A phenylalanine on a helix near the C-terminus is the landmark of this site on MraZ, a bacterial transcriptional regulator. The binder is a 72-residue miniprotein with three helices. All structures and binding effects described here come from computational prediction, not from laboratory testing.

Target: MFLGTYTPKLDDKGRLTLPAKFRDALAGGLMVTKSQDHSLAVYPRAAFEQLARRASKAPRSNPEARAFLRNLAAGTDEQHPDSQGRITLSADHRRYASLSKDCVVIGAVDYLEIWDAQAWQNYQQIHEENFSAASDEALGDIF

Starting design: SKEEILYSELMQMIYLLNYLKTSDRSKEEKEKIIKEIEKILKKVKKLVPPDDERLQRMIIVVEILIEKLKKQ

A model of the two together, with the target as the first chain:
């Protein structure tokens, strides 16, 4: 289970140190794939294989299953973190996500998201209105 | 900045807790997720200045959402 926000730096060889608390969950191998909004997703290998099986059995009308299978075909990279918990992001993945030195890693429960730090800030600002509505709803139940 | 990271943490907690209201995840999975959110929230509460009204309000929202989910 992946939760929290982290700000690792991408080195000059395209390596990113994954959060230490997630290294055990990713020790069996991981899959890096392109995700929505020009971000990257990192799955544990076993979780990715299970998700791929479900997507392949889903009705063809299921847009999430089609999007996942399309992202799989567009480029998925299998890796094992090194002894320091680093993974190497391909040049293709770094271009897709427009990664600079400053990155943000976000726990999305079943997987991690990797963002360029500025793109993450911009994404949050664009979507702030949706967030404010959810907060107001929760407080409305009390007041 | 540090404030931006704390905001991101709290925003993601609120989003996830609202998702759990209607999610078809098992009760056991929901309880595990809530427990991890509580661990992170404990750390965040130590870092948010008492006079930061926006972040303090978000902490209250997270706590309310957790309590609602525990009562389901």

The binder's Met11, Ile14 and Met58 initially surround that landmark, Phe131. Its second helix covers the target's Met1 and Leu3, and its third follows the target's C-terminal helix. The starting design is the first lead.

## Positions 5 and 11

Given isoleucine 5 to leucine and methionine 11 to phenylalanine, the binder is predicted to bind better. Leu5 gives up the contact with the target's Thr7, while Phe11 keeps the target's Phe131 and adds Gln124 and His127. A broad ring plausibly suits this partly aromatic surface, but the pose shifts and neither replacement is tested alone. Both carry forward.

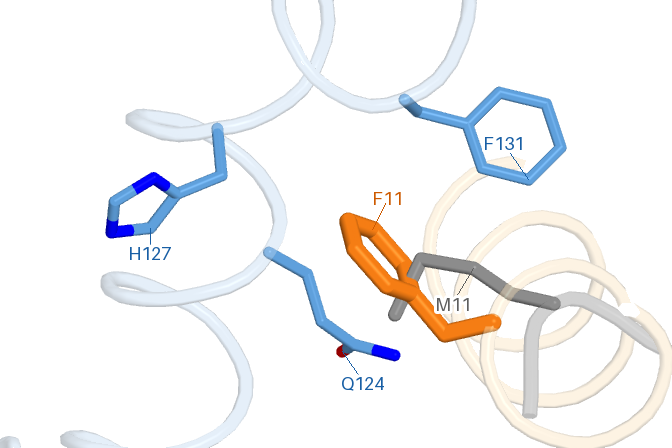
Methionine 11 to phenylalanine near Gln124, His127 and Phe131, with the old side chain gray, the new one orange and target residues blue. Here and below, any dashes link polar atoms that lie close in one sampled model; the text goes by what most predictions agree on, which may be fewer bonds.

## Position 65

As a variant of the current lead, leucine 65 to glutamine is predicted to bind about equally well. Glutamine retains the target's Ile142 and also reaches Leu139, so this third-helix position seems to tolerate a polar tip. The lead stands.

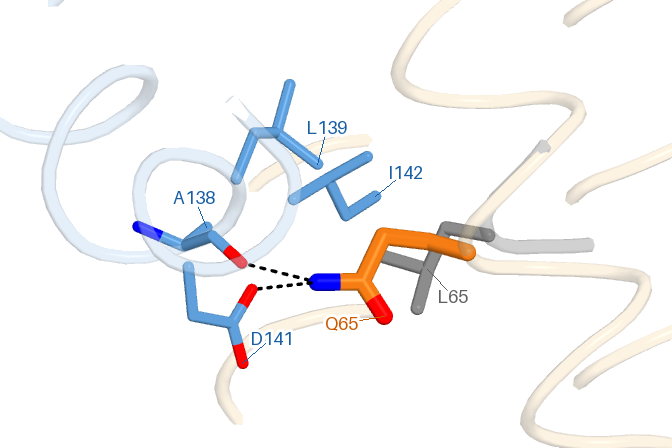
Leucine 65 to glutamine beside the target's Ala138, Leu139, Asp141 and Ile142.

## Position 11

Checked in silico, phenylalanine 11 to leucine looks like a downgrade in predicted binding. Leucine holds the target's Gln124 but loses His127 and Phe131, and the pose moves. Hydrophobicity alone is apparently insufficient without the ring's reach. Phe11 stays.

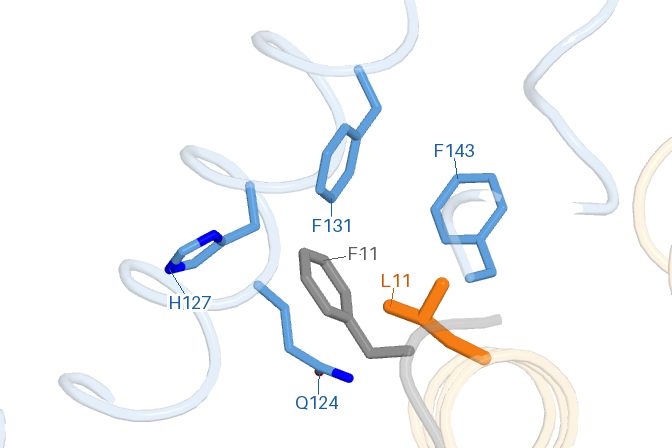
Phenylalanine 11 to leucine with the target's Gln124, His127, Phe131 and Phe143.

## Position 14

Predicted binding is essentially unchanged for isoleucine 14 to threonine. This first-helix residue lets go of the target's Ala134 and Ser135 but still meets Phe131. Threonine shares isoleucine's branched shape, which may be enough here. Ile14 remains.

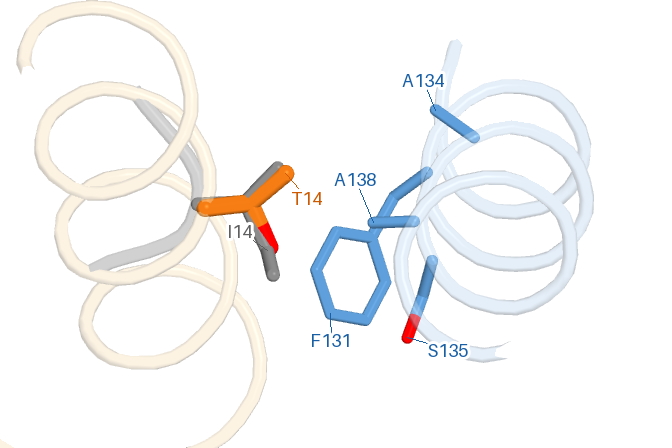
Isoleucine 14 to threonine facing the target's Phe131, Ala134, Ser135 and Ala138.

## Positions 15 and 19

With tyrosine 15 to phenylalanine and tyrosine 19 to lysine, the binder is expected to bind far worse. In the lead, Tyr15 hydrogen-bonds to the backbone of the target's Ala108, while Tyr19 rests on Val109 and hydrogen-bonds to Asp110. Losing these holds on the loop could explain the drop, but the mutant has no reliable pose to inspect. Neither replacement is kept.

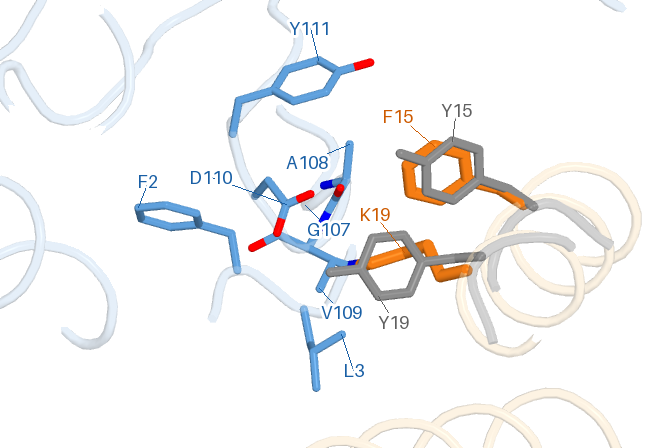
Tyrosine 15 to phenylalanine and tyrosine 19 to lysine, overlaid on the earlier pose near the target's Ala108, Val109 and Asp110.

## Positions 4 and 25

The mutant combining glutamate 4 to tyrosine and arginine 25 to lysine is predicted to be a weaker binder than the current lead. Tyr4 adds the target's Trp120 to its Gln121 contact. Lys25, in the binder's loop, preserves the salt bridge to the target's Asp110 but loses arginine's packing against Met1 and Val109. Either change could be responsible, and both are dropped.

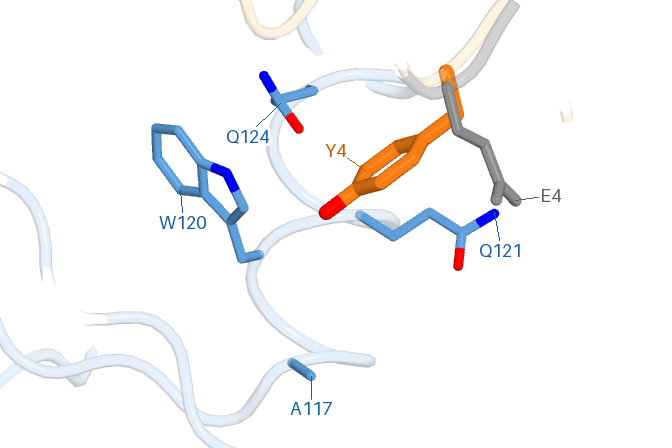
Glutamate 4 to tyrosine near the target's Ala117, Trp120, Gln121 and Gln124.

## Position 33

Modelling isoleucine 33 to methionine suggests a binding downgrade. This second-helix residue keeps the target's Met1 and trades Leu3 for Val109 as the pose shifts. A flexible chain may brace this hydrophobic patch less well than a branched one. Ile33 stays.

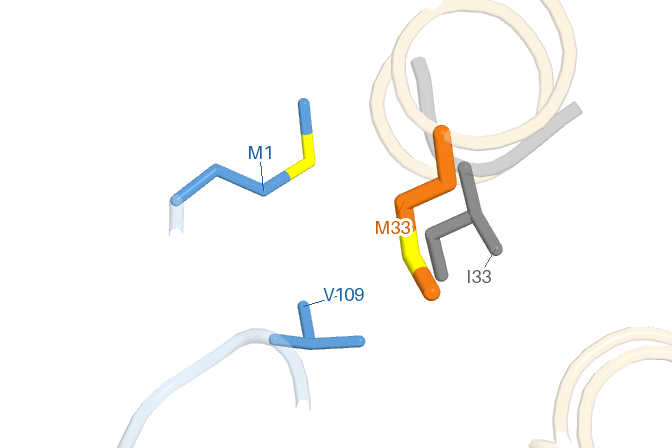
Isoleucine 33 to methionine by the target's Met1 and Val109, with the old binder overlaid on the new pose.

## Positions 19 and 25

Binding-wise, the mutant with tyrosine 19 to histidine and arginine 25 to asparagine is predicted to be severely impaired. Both original residues engage the target's Val109 and Asp110, and the shorter replacements yield no dependable pose. Both mutants lacking Tyr19 fare badly, although each carries a second change. The lead stands.

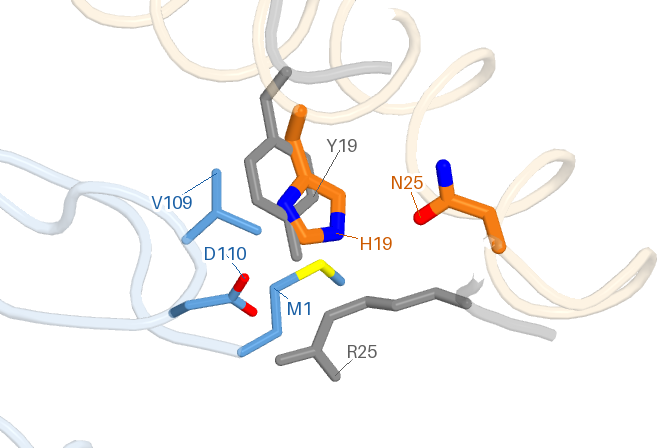
Tyrosine 19 to histidine and arginine 25 to asparagine near the target's Met1, Val109 and Asp110.

## Position 18

If the binder is given asparagine 18 to lysine, it is predicted to bind better. Asparagine lies against the target's Ala138, whereas lysine only grazes Asn130, which hardly explains the gain. The benefit may come from a shifted pose, in which the binder's Leu5 meets the target's Thr5 and its Tyr7 and Ser8 meet Gln124. Lys18 joins the lead.

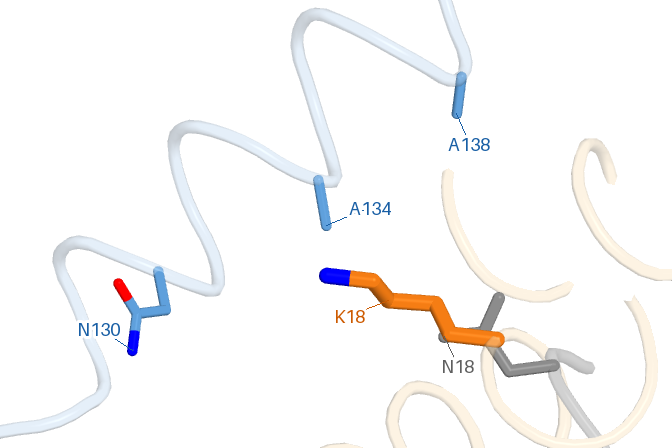
Asparagine 18 to lysine near the target's Asn130, Ala134 and Ala138.

## Positions 36 and 64

Against the current lead, glutamate 36 to arginine with isoleucine 64 to serine gives a weaker predicted binder. Position 36 still covers the target's Met1 and Leu3, and position 64 has no consistent contact in either form. The pose moves and the binder's Lys21 loses its salt bridge to the target's Glu137, but the cause is unclear. Neither is retained.

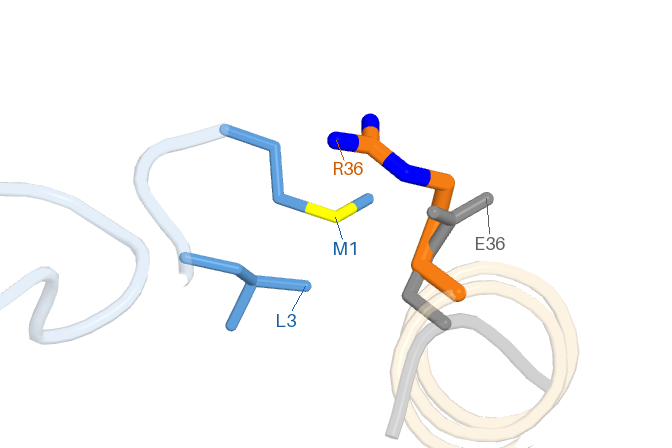
Glutamate 36 to arginine against the target's Met1 and Leu3.

## Position 15

In silico, tyrosine 15 to arginine looks like an upgrade in predicted binding. In the current lead, Tyr15 no longer has a stable partner. Arginine forms a salt bridge with the target's Glu113, lies against Trp120 and Tyr123, and hydrogen-bonds to Tyr123. Its long, positively charged side chain seems well matched to an acid flanked by aromatic rings. Arg15 carries forward.

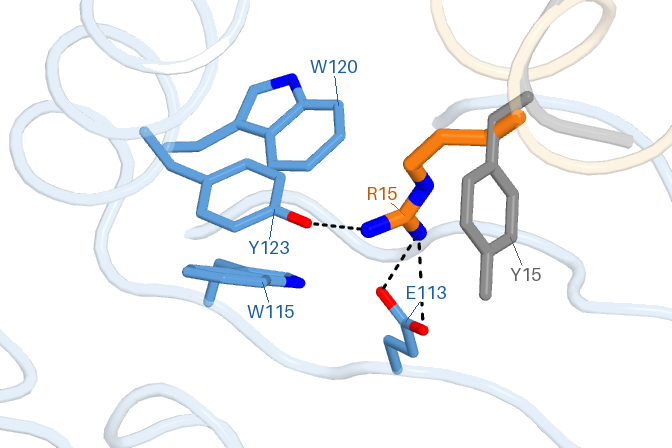
Tyrosine 15 to arginine among the target's Glu113, Trp115, Trp120 and Tyr123.

## Position 23

Computed binding is sharply impaired for serine 23 to alanine. Neither residue makes lasting contact with the target, yet the pose shifts and the binder's Leu5, Tyr7 and Glu9 lose packing. Serine may help shape the loop after the first helix, though the contacts cannot show this. Ser23 stays.

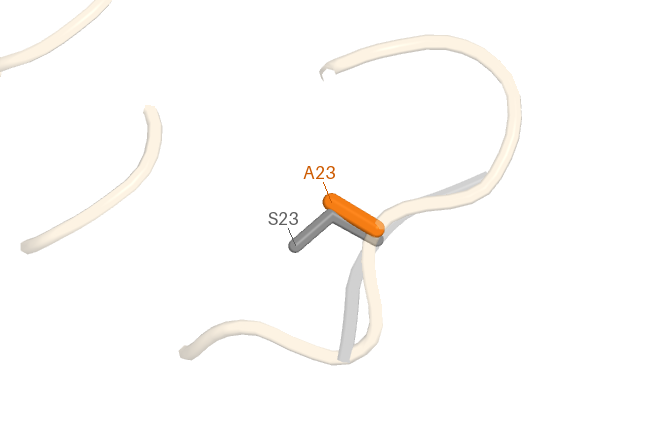
Serine 23 to alanine, with the old binder overlaid on the new pose and no target residue close enough to draw.

## Positions 9 and 11

Given glutamate 9 to arginine and phenylalanine 11 to isoleucine, the binder is expected to bind worse. Arg9 keeps the hydrogen bond to the backbone of the target's Thr5 but stops packing on Gly4 and Thr5. Ile11 retains the target's Trp120 and gains Phe131, while losing Tyr123, Gln124 and His127. This echoes the leucine result, though Arg9 may contribute. Both are dropped.

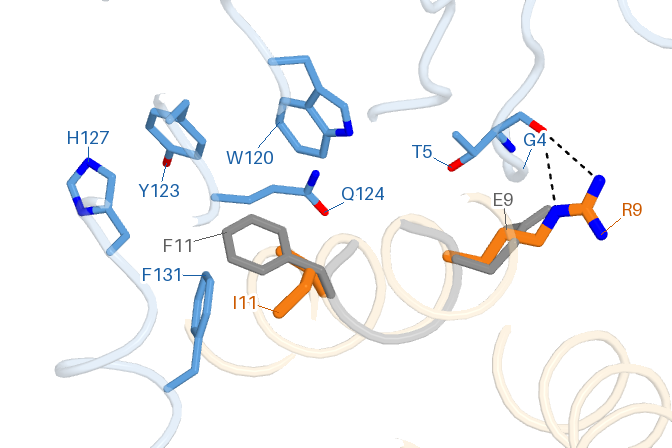
Glutamate 9 to arginine and phenylalanine 11 to isoleucine with the target's Gly4, Thr5, Trp120, Tyr123, Gln124, His127 and Phe131.

## Position 14

As a variant of the current lead, isoleucine 14 to alanine is a far weaker binder by prediction. Alanine still touches the target's Phe131, but the pose changes and the binder's Leu5, Tyr7 and Glu9 lose packing. Since an earlier lead tolerates threonine, some branched bulk may be needed to seat the helix. Ile14 stays.

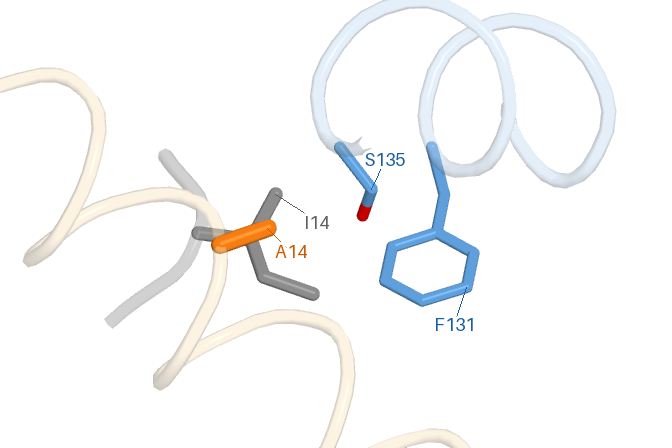
Isoleucine 14 to alanine facing the target's Phe131 and Ser135.

## Position 33

Modelled, isoleucine 33 to asparagine looks like a major binding downgrade. Isoleucine sits against the target's Met1 and Val109, which the small polar amide scarcely reaches. Together with the methionine result, this suggests that both shape and hydrophobicity matter. The lead stands.

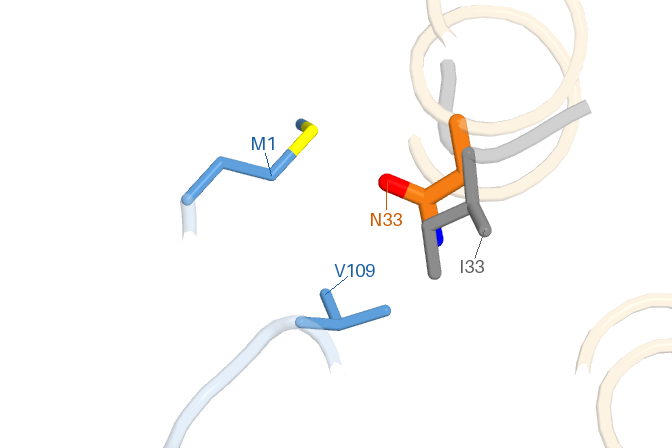
Isoleucine 33 to asparagine near the target's Met1 and Val109.

## Position 29

Binding-wise, the glutamate 29 to aspartate mutant is predicted to be about unchanged. The charge is conserved, and neither residue at this second-helix position has a persistent target partner. Glu29 remains.

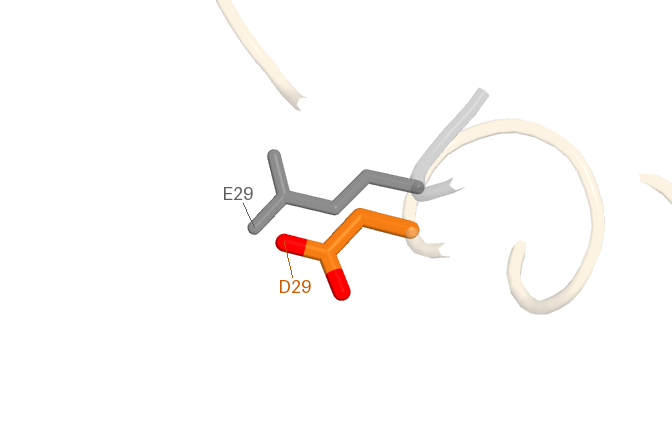
Glutamate 29 to aspartate, with no target residue close enough to draw.

## Position 60

With isoleucine 60 to phenylalanine, the binder is predicted to bind about the same. Isoleucine just brushes the target's Leu139, while the ring packs against Leu139 and Ile142. Extra contact with this C-terminal stretch apparently adds little, and Ile60 is kept.

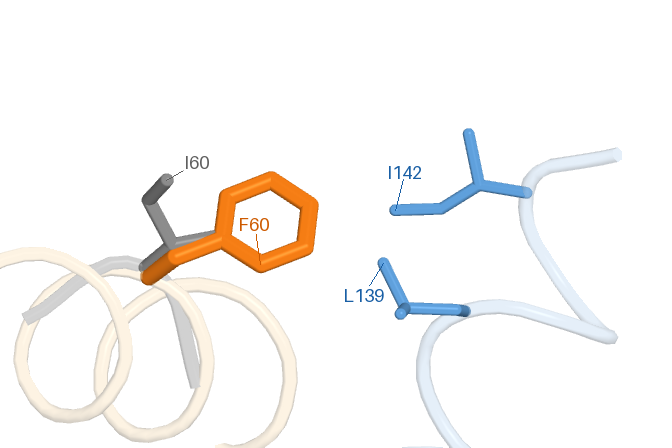
Isoleucine 60 to phenylalanine beside the target's Leu139 and Ile142.

## What the target favors

The best design carries isoleucine 5 to leucine, methionine 11 to phenylalanine, tyrosine 15 to arginine and asparagine 18 to lysine. It is predicted to bind far better than the starting design, with a confidently modelled interface.

Final design: SKEELLYSELFQMIRLLKYLKTSDRSKEEKEKIIKEIEKILKKVKKLVPPDDERLQRMIIVVEILIEKLKKQ

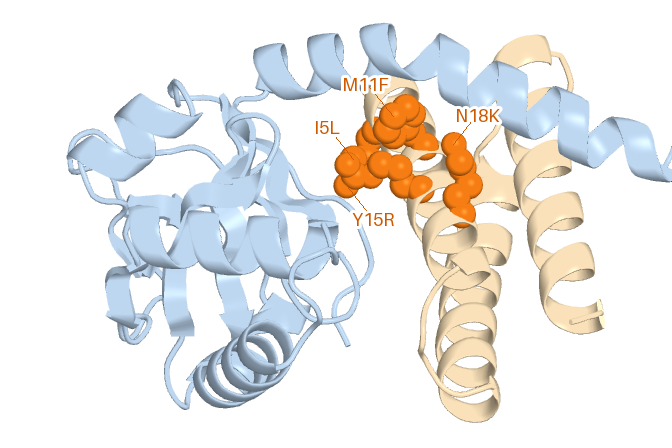
The final complex, with the target pale blue, the binder pale orange and side chains that differ from the start as orange spheres.

The predictions favor an interface centered on the binder's first helix. Position 11 suits an aromatic ring spanning the target's Trp120, Tyr123, Gln124 and His127. Position 14 needs branched bulk against the target's Phe131, and position 15 suits arginine reaching the target's Glu113. Lysine is preferred at 18, perhaps through its effect on the pose.

Across the site, the models favor isoleucine at binder position 33 against the target's Met1 and Val109, and retain the binder's Arg25 paired with the target's Asp110. They argue against aliphatic residues at 11, alanine at 14 or 23, and methionine or asparagine at 33. Replacing the binder's Tyr19 deserves caution, although it is only changed in pairs and is not among the final contacts. Binder positions 29, 60 and 65 tolerate the replacements tried, with no predicted gain.